# Designing a minibinder for a MarR family regulator

The target is a MarR family DNA-binding transcriptional regulator from Eubacteriales.

Target sequence: MNRYLGIYRRCELYYIREELEKYGLLSLEGRLLPLIKDKCMSQEELGYMMNLDKGRIARAVSLLEEKGLLCRQVNEKNRRQKLLSLSEAGVEMVKNIEEIYRKWDNICYTGFTAEEQALYQDFIKRMAENAAEYRRKNGGCLNG

Starting binder: QESEEELFEELAKFVKDLKEEAESRFDKFEKKFKKYMKKLKKDSKGDGDDSDSEIKKALKKYFKLLYKHEKVMDLLDELLFILEFQ

In silico complex, binder last:
């Protein structure tokens, strides 16, 4: 593991948690809420996206619903499925969360040119694509 | 002799076990709470004011407990992250 990536991730974790706390949000809540776009989304989709068990997702959703930040409805096409959407307060909270991430990015990109930022983003995207391709090829077919 | 790496691995295992136990116990509590709420709602159909207040009080207590449980789970996840990266 790249030790500098570890340092970046730990510092990010602390910064984001501290900023979210100012809004009364837990870390998981702050990661979940922005994933719920203006469109309806299922809890199952969130579970897959977050790689978290159903219990953790359901409880975080319940807390967010209690705070009035999201709503859930039965999917009329699949009545066993609940669909999630942001409330008006939820849309505003997502803007606050996105501002927290933008401020963190500004701190981390101190001294970077716009060209350097674009290159870094491209390199990370390409690394992620290569890693995902490896998993796809080896996760279903190869013995380690 | 036991290395620092082995000690951190043992602690991470312990934290994972704590998370699993806490989840299991909270799941059992939630099942009991759901049954209690269903009974409370059925009993309230003939008596609006006091019954609605009781339901609201029960829900308020539940969400306080849920918040505390999830806060602990967040902190345990953070600890696991730290242990796995140093």
């Amino acid at each position: 593991m790249n030790r500098y990536l570890g340092i970046y991730r730990r510092c990010e974790l602390y910064y984001i948690r501290e900023e979210l706390e100012k809004y009364g949000l837990l870390s998981l809540e702050g990661r979940l809420l922005p994933l719920i776009k203006d469109k309806c989304m299922s809890q199952e989709e969130l579970g897959y996206m977050m790689n978290l068990d159903k219990g953790r997702i359901a409880r975080a959703v319940s807390l967010l619903e209690e705070k009035g930040l999201l709503c859930r409805q039965v999917n009329e096409k699949n009545r066993r499925q609940k669909l999630l959407s942001l409330s008006e307060a939820g849309v505003e909270m997502v803007k606050n969360i996105e501002e927290i991430y933008r401020k963190w990015d500004n701190i981390c990109y101190t001294g970077f040119t716009a060209e350097e930022q674009a290159l870094y983003q491209d390199f990370i995207k390409r690394m992620a694509e290569n890693a995902a391709e490896y998993r796809r090829k080896n996760g279903g077919c190869l013995n380690g | 002799q036991e290395s620092e790496e082995e000690l951190f691995e043992e602690l991470a295992k312990f934290v994972k076990d704590l998370k699993e136990e806490a989840e299991s116990r909270f799941d059992k509590f939630e099942k009991k709470f759901k049954k209690y709420m269903k009974k409370l709602k059925k009993d309230s159909k003939g008596d609006g004011d006091d019954s609605d207040s009781e339901i609201k009080k029960a829900l308020k207590k539940y969400f306080k407990l849920l918040y505390k449980h999830e806060k602990v789970m967040d902190l345990l996840d953070e600890l696991l992250f730290i242990l796995e990266f140093q």

All structures and changes in binding described here come from prediction, not measurement.

## The patch around the target's R59 and L63

What does E70L do in the binder's helix 2? The mutant is superior by the score and becomes the incumbent. Glutamate forms salt bridges with the target's R56 and R59 and packs against R59 and L63. Leucine gives up the bridges but adds packing with the target's L26 and A60, suggesting that this largely nonpolar spot prefers a hydrocarbon side chain.

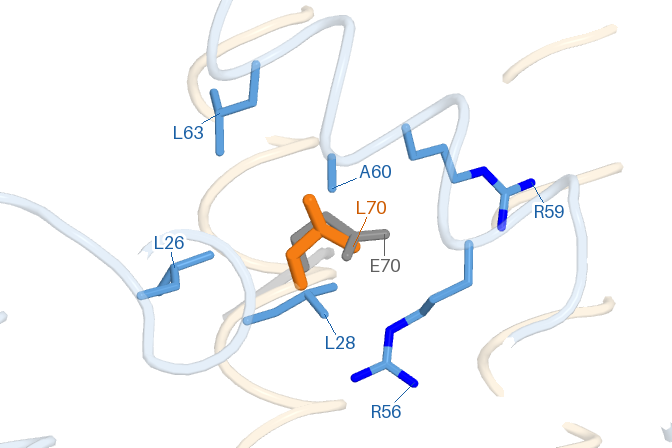
E70L near the target's L26, R56, R59, A60 and L63, with the old side chain gray, the new one orange and target residues blue. These views use one predicted model apiece and draw its polar contacts as dashes; some don't hold up in repeat predictions, and the text doesn't count them.

How does L66R fare, one helical turn away? By the score it is inferior, and leucine stays. Leucine rests on the target's R59 and L63, whereas arginine leaves L63 and pairs with the target's E66. The binder's L70 also loses L63, so the salt bridge probably cannot repay the lost packing.

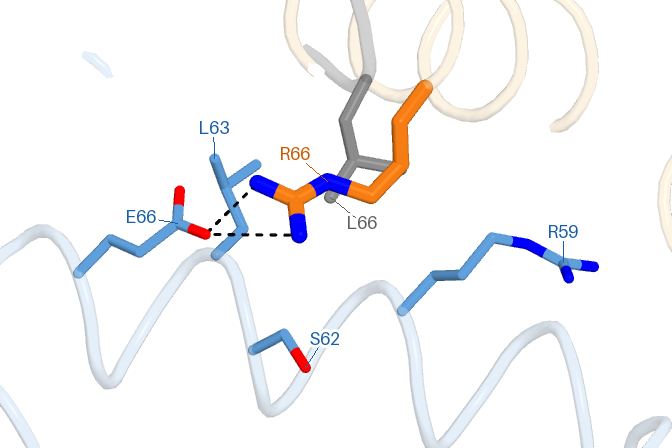
L66R beside the target's R59, S62, L63 and E66.

What happens with L70Y? This mutant is far inferior by the score and is dropped. Leucine nestles among the target's L26, R59, A60 and L63, but with tyrosine the complex cannot be modelled reliably. A bulky ring with a polar tip may not fit there.

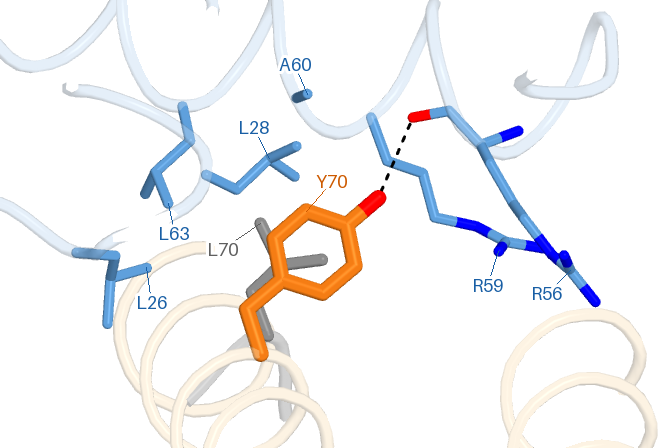
L70Y with the target's L26, L28, R56, R59, A60 and L63.

What comes of pairing F63Y and H69N in helix 2? The pair is inferior to the incumbent by the score. Phenylalanine lies against the target's S62 and E66, while tyrosine keeps only E66. Both residues at binder position 69 merely graze the target's R59. The reduced packing may matter, but neither replacement is tested alone.

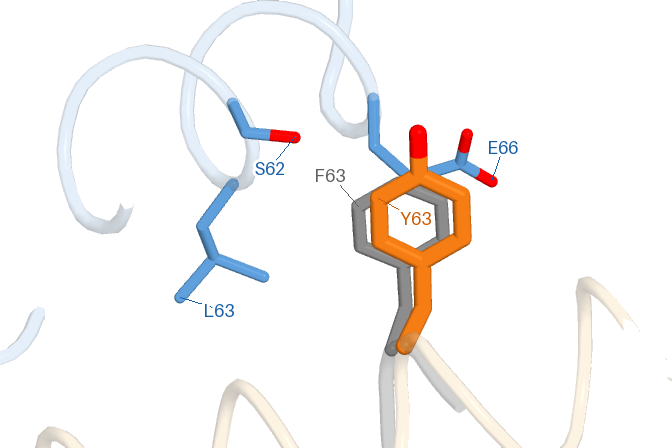
F63Y next to the target's S62, L63 and E66.

And E23D in helix 1, together with L70F? The result is inferior by the score, so neither is kept. Aspartate escapes glutamate's closeness to the target's acidic D53 and bridges to R56 as well as R59. Phenylalanine reaches the target's L28 but loses L26 and L63, and the binder's D74 and D77 lose their bridges to R56. The ring may be unsettling its neighbours, though the two effects cannot be separated.

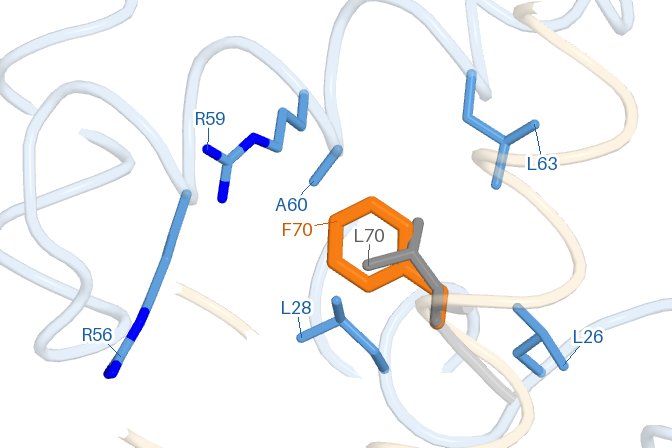
L70F among the target's L26, L28, R56, R59, A60 and L63.

## The edges, from the target's R17 to K67

Where do L66A and E78Q, both in helix 2, leave the design? They leave it inferior by the score. Alanine is too short to reproduce leucine's packing on the target's R59 and L63. Glutamine still lies against the target's R17, but turns glutamate's salt bridge into a hydrogen bond. Either loss could be responsible.

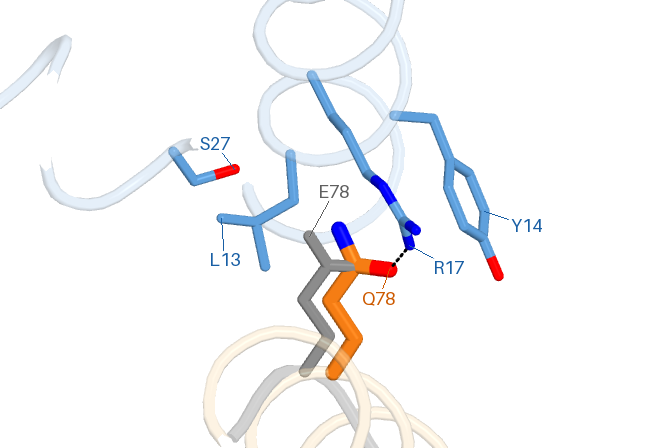
E78Q with the target's L13, Y14, R17 and S27.

What about Y67E and F85T, in the middle and at the end of helix 2? This mutant is superior by the score, and both replacements carry forward. Glutamate preserves tyrosine's packing on the target's L26 and L63 while adding a salt bridge to the target's K67. At binder position 85, phenylalanine's contact with the target's G6 gives way to threonine's with M1. The new charge pair is a plausible cause, but is not isolated.

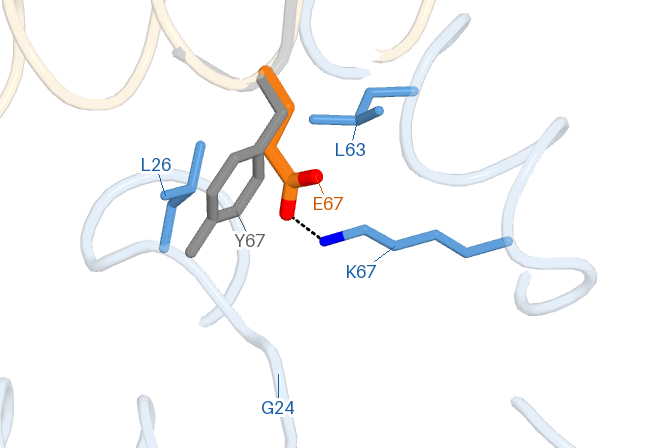
Y67E near the target's G24, L26, L63 and K67.

How do Y36R in helix 1 and M73L in helix 2 compare with that design? Superior by the score, they make the next incumbent. Binder position 36 has no lasting target contact either way. Methionine only brushes the target's R56, whereas leucine packs against it, perhaps supporting the arginine's hydrocarbon stem. The binder's I82 and T85 also gain contacts with the target's Y14 and R10 respectively, so the credit is uncertain.

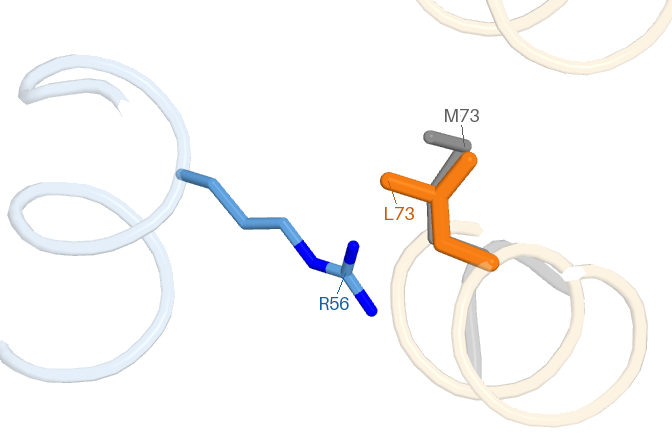
M73L beside the target's R56.

What follows from F63N with L73E, both in helix 2? The mutant is far inferior by the score and is set aside. Phenylalanine now covers the target's S62, L63 and E66, of which the small, polar asparagine retains only E66. Glutamate keeps leucine's contact with the target's R56 and adds a salt bridge. Lost nonpolar cover may outweigh that bridge, or another acid near the binder's D74 and D77 may itself be costly.

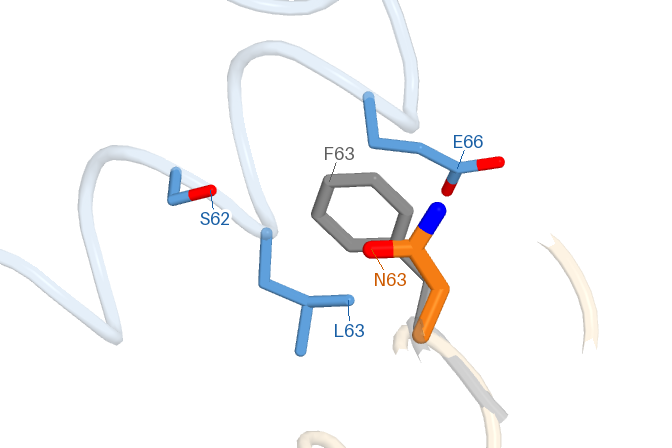
F63N with the target's S62, L63 and E66.

## The binder's wider surface and the end of helix 2

What is the effect of E2L and R25A in helix 1? The mutant is about level with the incumbent by the score and is not adopted. Neither position holds a steady target contact before or after, which may be why removing these charges matters little.

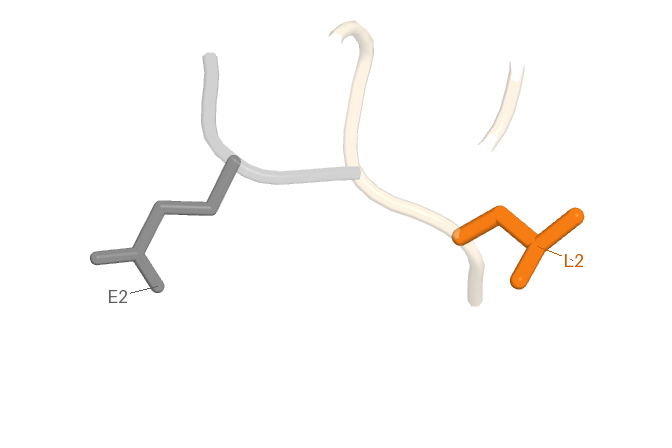
E2L, with the old binder overlaid on the new pose and no target residue near enough to draw.

And G48D, early in helix 2? It is roughly equal by the score, so glycine remains. Neither glycine nor aspartate engages the target consistently, leaving the new charge without a partner there.

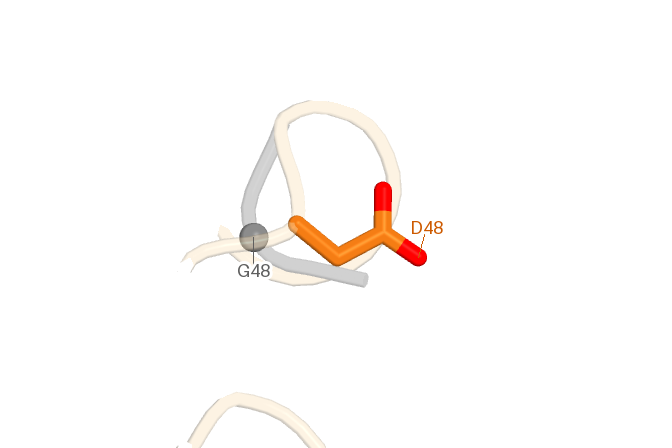
G48D, with no target residue close enough to show.

How does helix 2 take L66Y with D77N? By the score, this mutant is far inferior. In the incumbent, leucine packs on the target's R59 and L63, and aspartate bridges to R56. The mutant yields no trustworthy binding arrangement, so crowding by tyrosine and loss of the negative charge are only possible explanations.

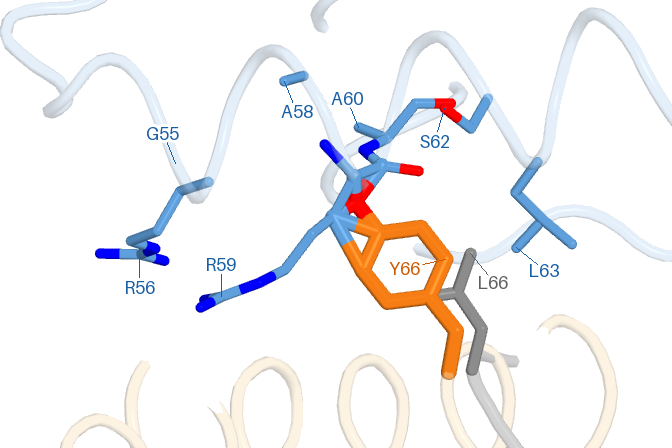
L66Y with the target's G55, R56, A58, R59, A60, S62 and L63.

What does F81E do, late in helix 2? It is comparable by the score, and phenylalanine is retained. The ring packs against the target's R9, R10 and L13, whereas glutamate forms a salt bridge with R9. The binder's I82 and T85 lose their contacts with the target's Y14 and R10. On this basic patch, charge pairing apparently offsets the losses.

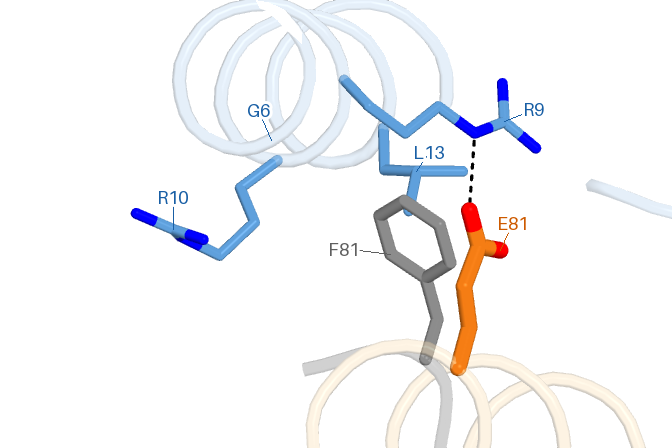
F81E near the target's G6, R9, R10 and L13.

How does M37I fare in helix 1? It is essentially tied by the score, and the incumbent stands. One nonpolar side chain replaces another, and neither maintains contact with the target.

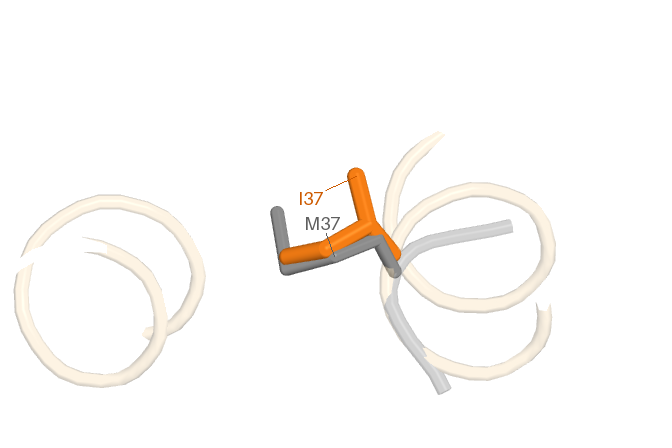
M37I, too far from the target for any of its residues to be drawn.

What about T85S at the tip of helix 2? The score is little changed, so threonine stays. Threonine's hydrogen bonds with the target's R10 fade to a glancing contact with serine, while packing on the target's Y14 passes from the binder's I82 to E78. These contacts seem dispensable or easily compensated.

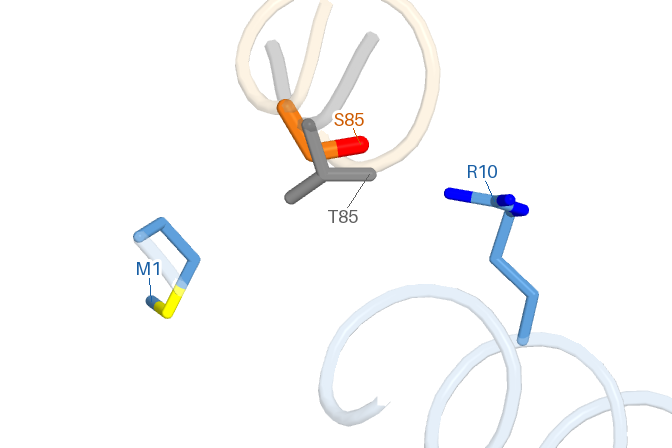
T85S beside the target's M1 and R10.

What results from K28P in helix 1 and K68A in helix 2? The mutant is inferior by the score and is discarded. Neither site steadily touches the target before or after, so the contacts do not explain this. Proline lacks the backbone hydrogen that a helix needs and may distort helix 1, though K68A could also contribute.

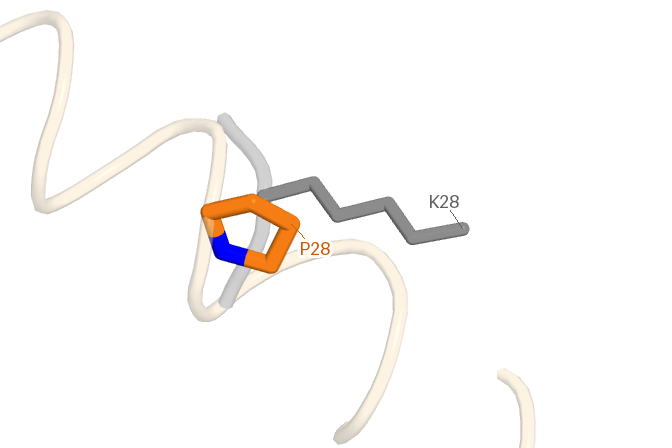
K28P, with no target residue within drawing range.

## What the target wants

The best design carries Y36R, Y67E, E70L, M73L and F85T, and is far superior to the start by the score, with a confidently predicted interface.

Final binder: QESEEELFEELAKFVKDLKEEAESRFDKFEKKFKKRMKKLKKDSKGDGDDSDSEIKKALKKYFKLLEKHLKVLDLLDELLFILETQ

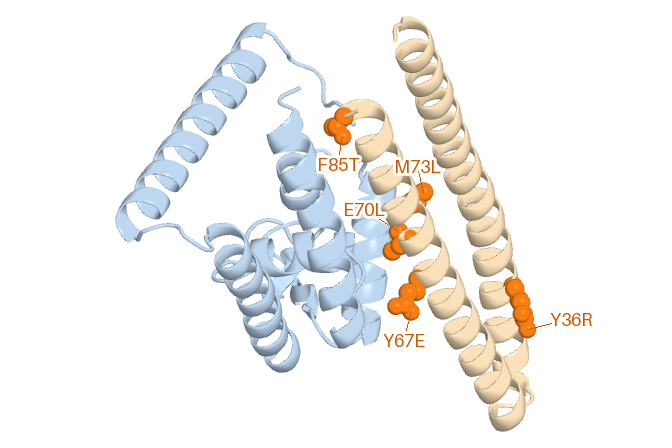
The final complex, with the target pale blue, the binder pale orange and side chains that differ from the start as orange spheres.

The predictions favor a nonpolar centre on helix 2. Binder position 70 does best with leucine, set among the target's L26, R59, A60 and L63. The binder's L66 and F63 extend that cover, and L73 lies along the target's R56, although the evidence at 63 and 73 comes from paired replacements.

Around this centre, the favored design sets acids against the target's basic residues: binder E67 with K67, D74 and D77 with R56, E78 with R17, and D27 and E30 with R59. Binder D74 also hydrogen-bonds to the target's backbone at S27 and L28. The helix end is more forgiving, accepting phenylalanine or glutamate at 81 and threonine or serine at 85.

The predictions argue against aromatic rings at binder position 70, giving up leucine at 66, trading central packing for a salt bridge and, more tentatively, placing proline within a helix.